The starting design was an antibody Fv modelled against subunit IIA of a PTS lactose/cellobiose transporter from Bacillota. Every structure, and every gain, loss or tie reported here, was computed rather than measured.

Target: MNIHENAFSIILHSGNARSKTMQALQSAREQQFSEADNLLEEAEKEINVAHKVQTEMIQSNARGEEINLSILLIHAQDHLMTAMLAIDLAKEILLLHKDKVQK

Starting design: VH: QVQLVESGGNVVQPGRSLRLSCTASGFTFSKYNMHWVRQAPDKGLEWVAIILTEFGLTFYADSVKGRFTISRDNSKDTLYLQMNSLRAEDTAVYYCAKALTEGPGDRIMDVWGQGTTVTVSS VL: DIQMTQSPSTLSASVGDRVTITCRASQSIEDFLAWYQQKPGKAPKLLIYKADDLESGVPSRFSGSGSGTEFTLTISGLQPDDFATYYCQQYYNGFTFGQGTKVEIK

Predicted complex (target, then binder):
């Protein structure tokens, strides 16, 4: 897969992961916790695809293959990293919402 | 009601240019990724291009890369496809389609227009 | 490139039949697969996404299954409205359609 296809894949999958994460937080605010959990699961599935693409690029480089950097690829990495962080934080925020209802 | 209406299809000679439009209604156009998909006579579906909500990033099928440009005008709720250097194999019905859910990464095509016909012939 | 191969290309069936259409990917696409229905002269209609999730308003006689490289669309109790061409499409990397399966009345 060429560098443009890798960047495209990372951007789309990371972007959808971020969107599902924000939807999960909205569902959590409305006390729709089953829906929020499902949305976070979908976000994790999407982010895992983007991470596989990044991992393959890293492993290819470790095998001696050159990677041509581009602004699009750099932008794709920003999407991946921010979406991963958003998911991690959203899990904590979801727990706070659930804890409020139980108490 | 969500609706997409394509226009601009015509009969043109090889090497010419044509611009297609897709007017959207019934949803917040600027929040959805948008596609063009085409179908040659008596053939299957072929994806052409996507434009994302974020920065207007675009991606193309290899068959049209360098010749076609997808763009959008969010103030007019309109999607465009500029087709340059048209070839006989570009003859098709062209559909626009919207992503199922809003956001920068959704790409499932839930609502399609009725299509506009492009014929490239000598 | 991820290639999608449908079988059969054409299928003859009667109202009430159970119809199965298969779709094979050239590499794993996990569950990033959609099914579309298209009637002559009309735009495609989304039936199923994520391999087995029914789109809103789609009759429950439609079902999808599979993951990885092998997928099926099943129509249980075929109705007159179901005679159409069906396409699978992957959205794992890029967007590739199968060549279509035409379901005809016997």

Residues are numbered sequentially along each chain, with the binder's marked heavy or light. The Fv sat on a largely helical surface. Heavy Ile50, Leu52, Leu57 and Phe59, with light Phe95, covered the target's hydrophobic Phe8, Ile11, Leu12 and Leu72. Light Phe32 and Tyr92 met target His13 and Val49, and salt bridges reached target Glu42, Lys45, Glu46 and Lys52. Each trial mutated the best design so far, called the parent.

## Trial 1

Heavy Ile50Leu and Leu57Ile, both in CDR-H2, rendered the binder no more or less sticky in the prediction. Position 50 shifted from target Phe8 to Leu12, while position 57 kept Leu72 but lost Ile11. Exchanging these isomers apparently just redistributed the hydrophobic packing. The parent stayed.

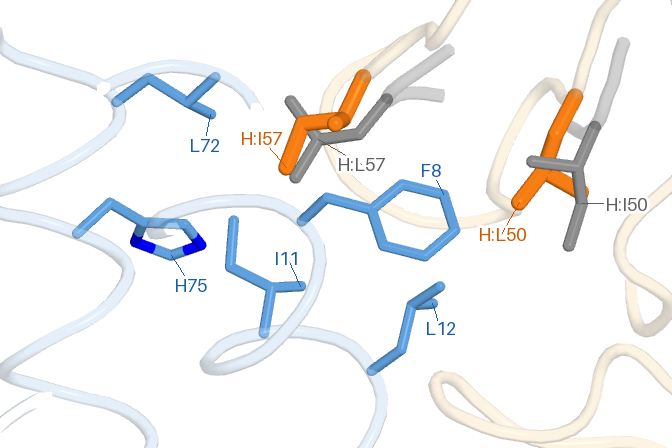
Heavy Ile50Leu and Leu57Ile near target Phe8, Ile11, Leu12 and Leu72, with old side chains gray, new ones orange and target residues blue. The close-ups each come from a single predicted structure, whose polar contacts are dashed; the text counts only contacts that most of the models share.

## Trial 2

With heavy Phe55Glu, the parent was predicted to be outperformed. The CDR-H2 phenylalanine had only rested against target His75, whereas glutamate both packed there and formed a hydrogen bond. A carboxylate probably suited the polar imidazole better than a plain aromatic ring did. This became the parent.

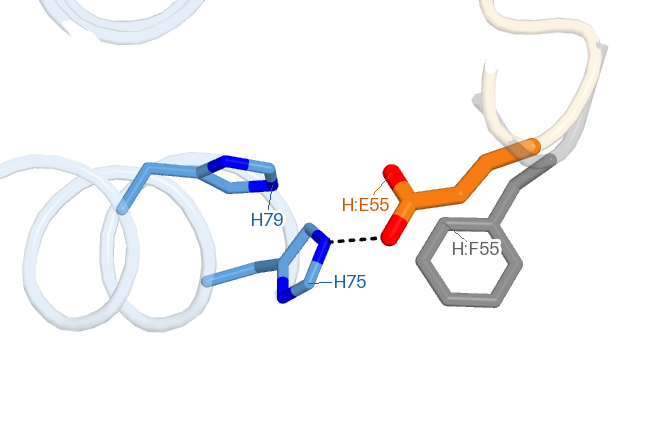
Heavy Phe55Glu beside target His75 and His79.

## Trial 3

Light Tyr92Gly and Phe95Tyr, in CDR-L3, were expected to weaken binding greatly. Gly92 retained the backbone hydrogen bond to target His13 but had no ring to cover Val49, while Tyr95 still lay against Phe8. Lost packing and a floppier loop were plausible causes, though neither mutation was tried alone. Both were dropped.

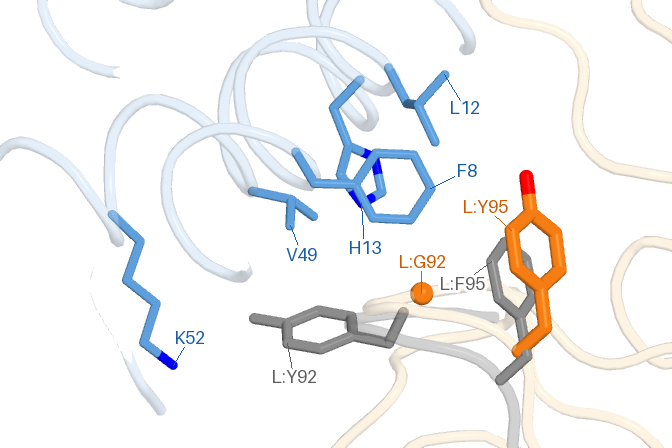
Light Tyr92Gly and Phe95Tyr with target Phe8, His13 and Val49.

## Trial 4

When heavy Pro104Tyr and Arg107Met were made in CDR-H3, predicted binding stayed put. Tyr104 kept proline's contact with target Gly15, reached His79 and bonded to Ser19 through its backbone. Met107 exchanged arginine's His13 hydrogen bond and Glu46 salt bridge for packing on Leu12 and His13. Gains and losses may have cancelled, and the parent was retained.

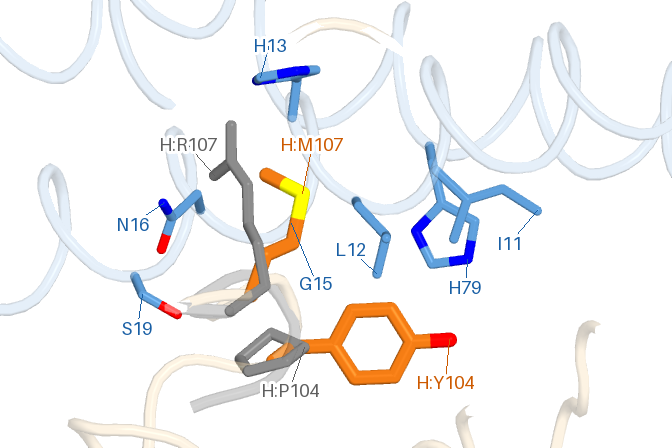
Heavy Pro104Tyr and Arg107Met among target Leu12, His13, Gly15, Ser19 and His79.

## Trial 5

For heavy Leu52Ile with light Phe95Trp, the computed verdict was detrimental. Heavy Leu52 had sat against target Leu12, but isoleucine, which branches nearer the backbone, only grazed the patch. The bulkier light Trp95 moved from Phe8 to Leu12. This hydrophobic surface seemed sensitive to shape, and the pair was set aside.

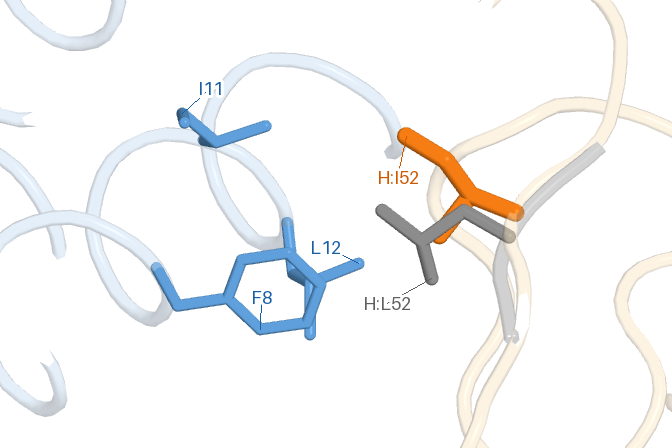
Heavy Leu52Ile facing target Phe8, Ile11 and Leu12.

## Trial 6

Carrying light Asp31Tyr and Asn93Lys, the binder was predicted to bind better than the parent. In CDR-L1, Tyr31 stayed against target Lys45 but gave up the salt bridge. In CDR-L3, asparagine had only brushed Glu5 and Ser9, whereas lysine lay along Glu5 and hydrogen-bonded to Asn6. An unfavorable approach of heavy Asp62 to Glu5 also disappeared. Positive charge plausibly suited this acidic spot, but the credit belonged to the pair, and both were carried forward.

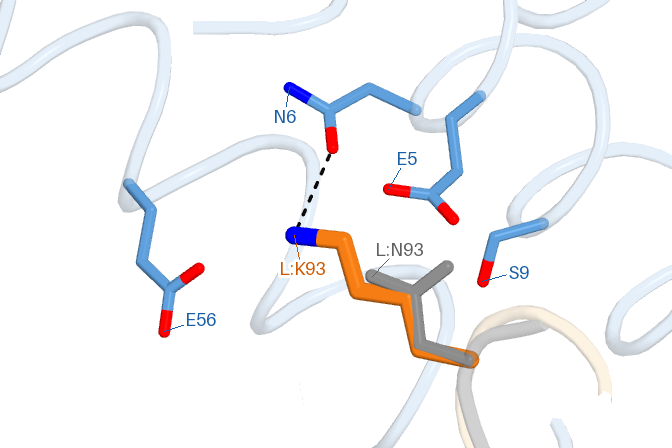
Light Asn93Lys near target Glu5, Asn6, Ser9 and Glu56.

## Trial 7

Heavy Pro104Tyr alone left the modelled binder about as sticky as before. It again added packing on target His79 and a backbone bond to Ser19, while heavy Arg107 lost its Glu46 salt bridge and settled against Leu12. The larger ring brought no evident net benefit, so proline stayed.

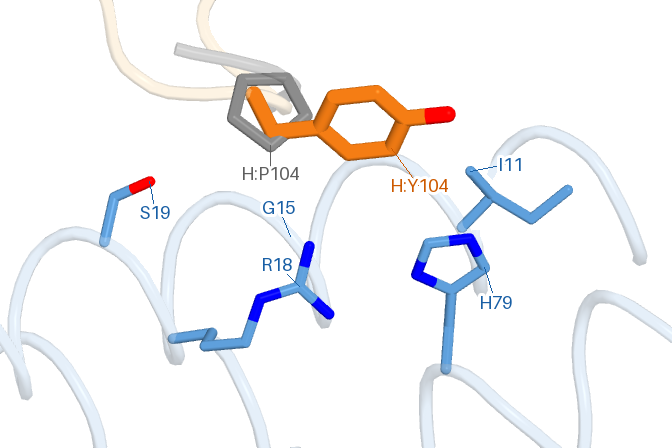
Heavy Pro104Tyr with target Gly15, Ser19 and His79.

## Trial 8

With heavy Arg107Gln, the parent was matched in predicted binding. Glutamine rested on target Leu12, giving up the links to His13 and Glu46, and heavy Pro104 slipped off Gly15. As with methionine, arginine's charge appeared dispensable, perhaps because water competes for surface salt bridges. The mutation was not kept.

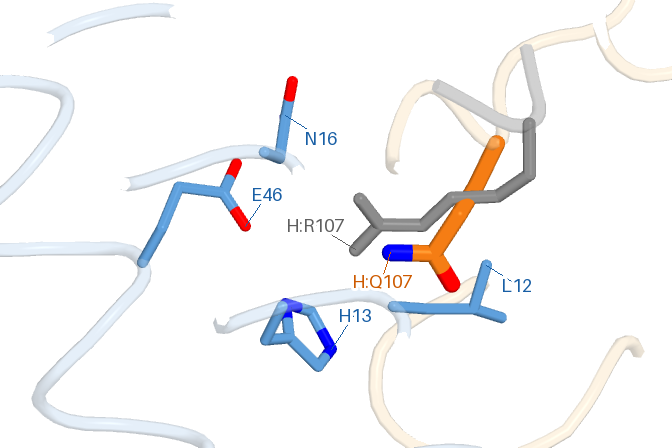
Heavy Arg107Gln beside target Leu12, His13 and Glu46.

## Trial 9

Heavy Pro104Tyr with light Phe32Tyr was expected to leave binding essentially unchanged. Light Tyr32, in CDR-L1, preserved the packing on target His13, Glu46 and Val49 and added a hydrogen bond to Glu46. Heavy Tyr104 spread to Ile11 and His79, bonding to His79 and the Asn16 backbone. The added contacts did not explain the tie, and the parent stood.

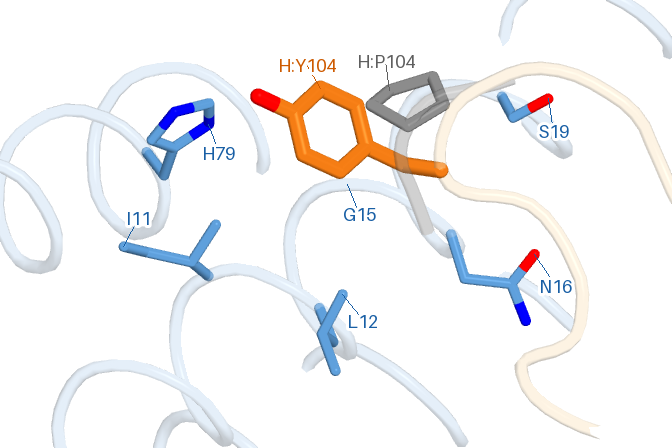
Heavy Pro104Tyr among target Ile11, Gly15, Asn16 and His79.

## Trial 10

When heavy Glu102Ser was combined with light Phe32Tyr, predicted binding went up. Light Tyr32 again bonded to target Glu46, heavy Arg107 traded its bridge to that residue for Leu12 packing, and heavy Pro104 gained Ser19. Neither glutamate nor serine at heavy 102 touched the target steadily, so any effect there was probably indirect, through CDR-H3 shape or charge. Since Tyr32 had also featured in a tie, its hydroxyl could not simply take the credit. Both mutations entered the parent.

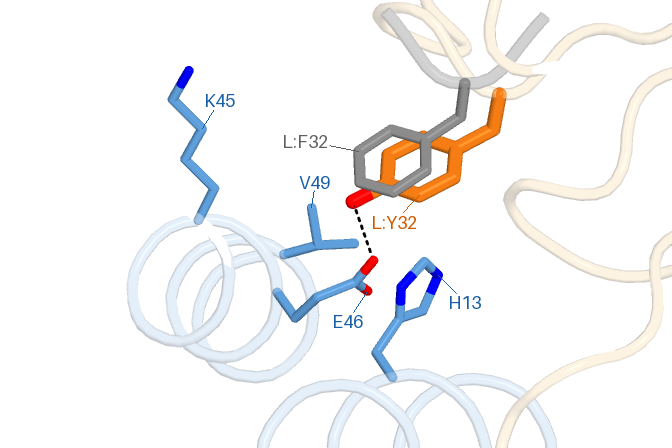
Light Phe32Tyr against target His13, Glu46 and Val49.

## Trial 11

Light Tyr31Val and Gly94Arg produced a much less sticky binder in the model. Val31 lost tyrosine's faint contact with target Lys45. Gly94 had merely skimmed Glu5, while arginine pressed against Phe8, and neighboring light Lys93 came off Ser9. A large charged residue may have fitted poorly by the hydrophobic patch, or CDR-L3 may have needed glycine's flexibility. Both mutations were discarded.

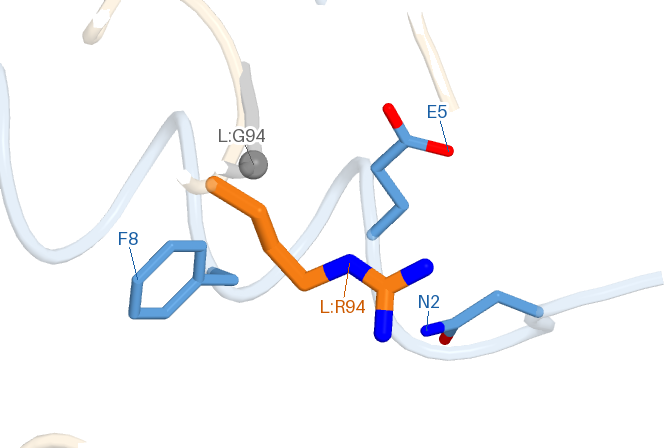
Light Gly94Arg near target Asn2, Glu5 and Phe8.

## Trial 12

Against heavy Ile50Val with Pro104Tyr, the parent was by far the better predicted binder and was kept. The shorter Val50 still reached target Phe8. Tyr104 gained Ile11 and His79 but lost Ser19, and the backbone bond from heavy Asp106 to Asn16 vanished. Looser packing or a displaced CDR-H3 was possible, but the contacts did not account for so large a drop.

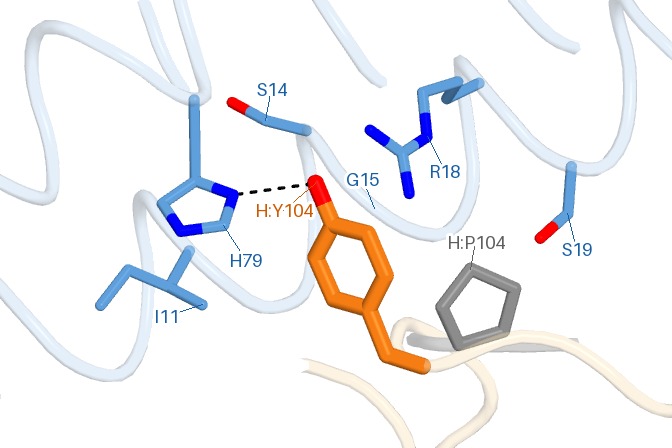
Heavy Pro104Tyr with target Ile11, Gly15, Ser19 and His79.

## Trial 13

Heavy Thr101Tyr and light Tyr31Asp were expected to make little difference to binding. Heavy 101, in CDR-H3, had no lasting target contact either way. Light Asp31 restored the salt bridge to target Lys45, while light Lys50 lost its bridge to Glu42. The tie hinted that light Lys93 had mattered more than Tyr31 in trial 6. The parent remained.

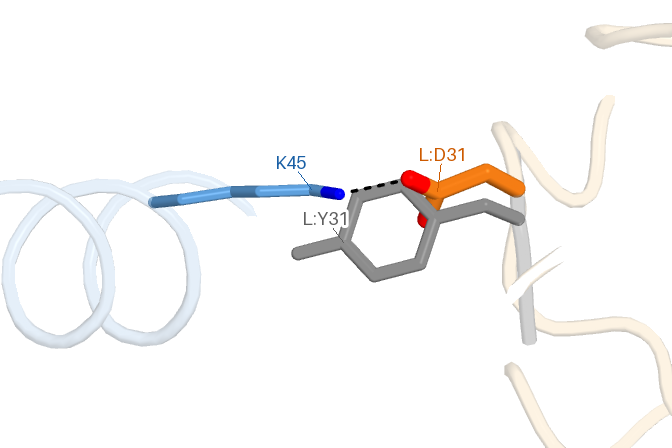
Light Tyr31Asp beside target Lys45.

## Trial 14

With heavy Thr101Tyr and Pro104Tyr together, computed binding went down. Tyr101 only grazed target Lys20, and Tyr104 again traded Ser19 for Ile11 and His79. Backbone bonds from heavy Asp106 to Asn16 and from light Tyr92 to Ser9 were lost. Although tolerated in earlier parents, tyrosine at 104 may have unsettled this version of the loop. Neither mutation was adopted.

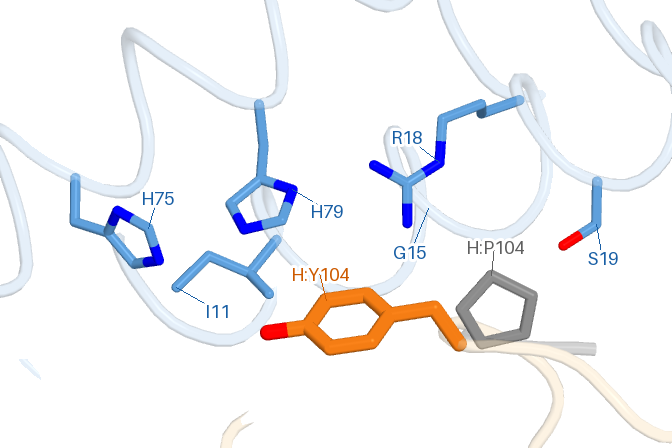
Heavy Pro104Tyr near target Ile11, Gly15, His75 and His79.

## Trial 15

For heavy Leu57Phe with light Glu30Lys, the predicted verdict was strongly detrimental. Heavy Phe57 left target Ile11 for Leu72 and His75. In CDR-L1, light Lys30 lay on Val49, replacing the salt bridge to Lys52 with a like charge nearby. Several CDR-H3 contacts also disappeared. Charge reversal was a likely contributor, though the larger ring could have shared the blame. The parent was unchanged.

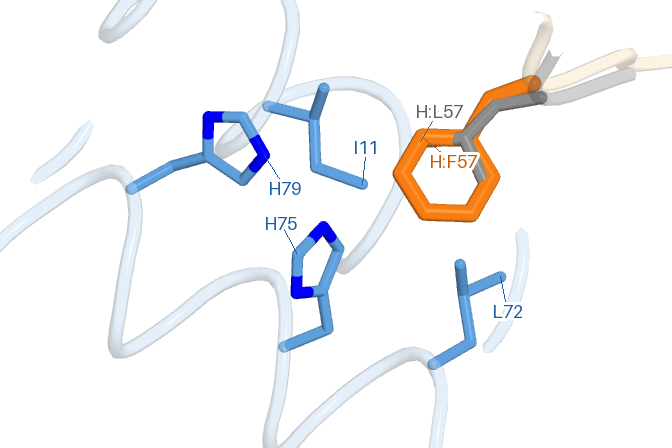
Heavy Leu57Phe among target Ile11, Leu72, His75 and His79.

## Trial 16

Carrying heavy Pro104Ala and light Lys93Gln, the binder was modelled as binding worse than the parent. Heavy Ala104 still touched target Gly15 and made a backbone bond to Ser19. Light Gln93 kept only Ser9, losing lysine's Glu5 packing, Asn6 hydrogen bond and Glu56 salt bridge. That suggested a need for positive charge there, although losing proline's rigidity could also have hurt. The pair was dropped.

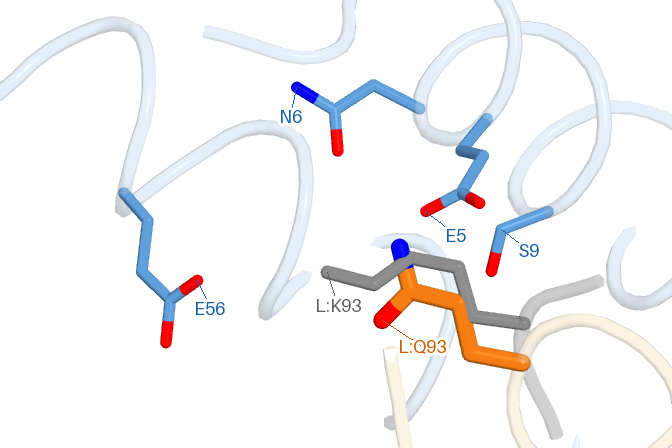
Light Lys93Gln with target Glu5, Asn6, Ser9 and Glu56.

## The best design and what the target favored

The best design came from trial 10 and carried heavy Phe55Glu and Glu102Ser with light Asp31Tyr, Phe32Tyr and Asn93Lys. It was predicted to bind far better than the start, with a confidently modelled interface.

Final design: VH: QVQLVESGGNVVQPGRSLRLSCTASGFTFSKYNMHWVRQAPDKGLEWVAIILTEEGLTFYADSVKGRFTISRDNSKDTLYLQMNSLRAEDTAVYYCAKALTSGPGDRIMDVWGQGTTVTVSS VL: DIQMTQSPSTLSASVGDRVTITCRASQSIEYYLAWYQQKPGKAPKLLIYKADDLESGVPSRFSGSGSGTEFTLTISGLQPDDFATYYCQQYYKGFTFGQGTKVEIK

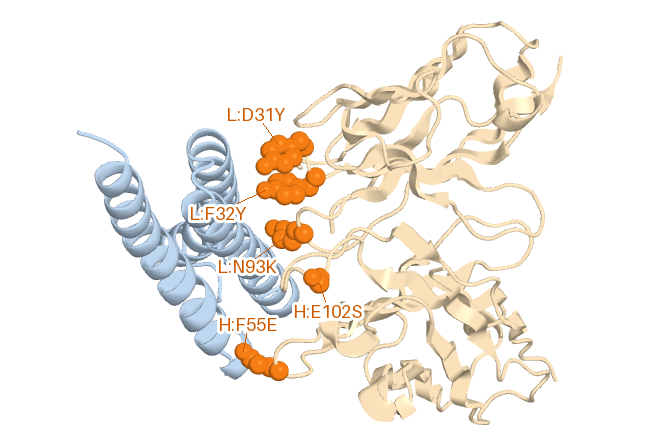
The whole final complex, with the target pale blue, the binder pale orange and side chains that differ from the start as orange spheres.

The predictions favored well-fitted hydrophobic side chains over target Phe8, Ile11 and Leu12, supplied by heavy Ile50, Leu52, Leu57 and Phe59. Around target His13 and Val49 they favored aromatic rings at light 32 and 92. The polar surroundings suited matching partners: glutamate at heavy 55 for His75 and His79, lysine at light 93 for Glu5, Asn6 and Glu56, and glutamate at light 30 for Lys52. Only heavy Glu55 was isolated as a gain. In CDR-H3, the best design held Ser102 and a compact Pro104 against target Gly15 and Ser19, while heavy 107 and light 31 tolerated some variety.

Judging from paired mutations, the predictions argued against stripping the ring from light 92, putting a bulky charge at light 94, neutralizing light 93, facing target Lys52 with another lysine, or resizing the residues over the hydrophobic patch. Adding bulk at heavy 104 to reach more of the target never improved predicted binding.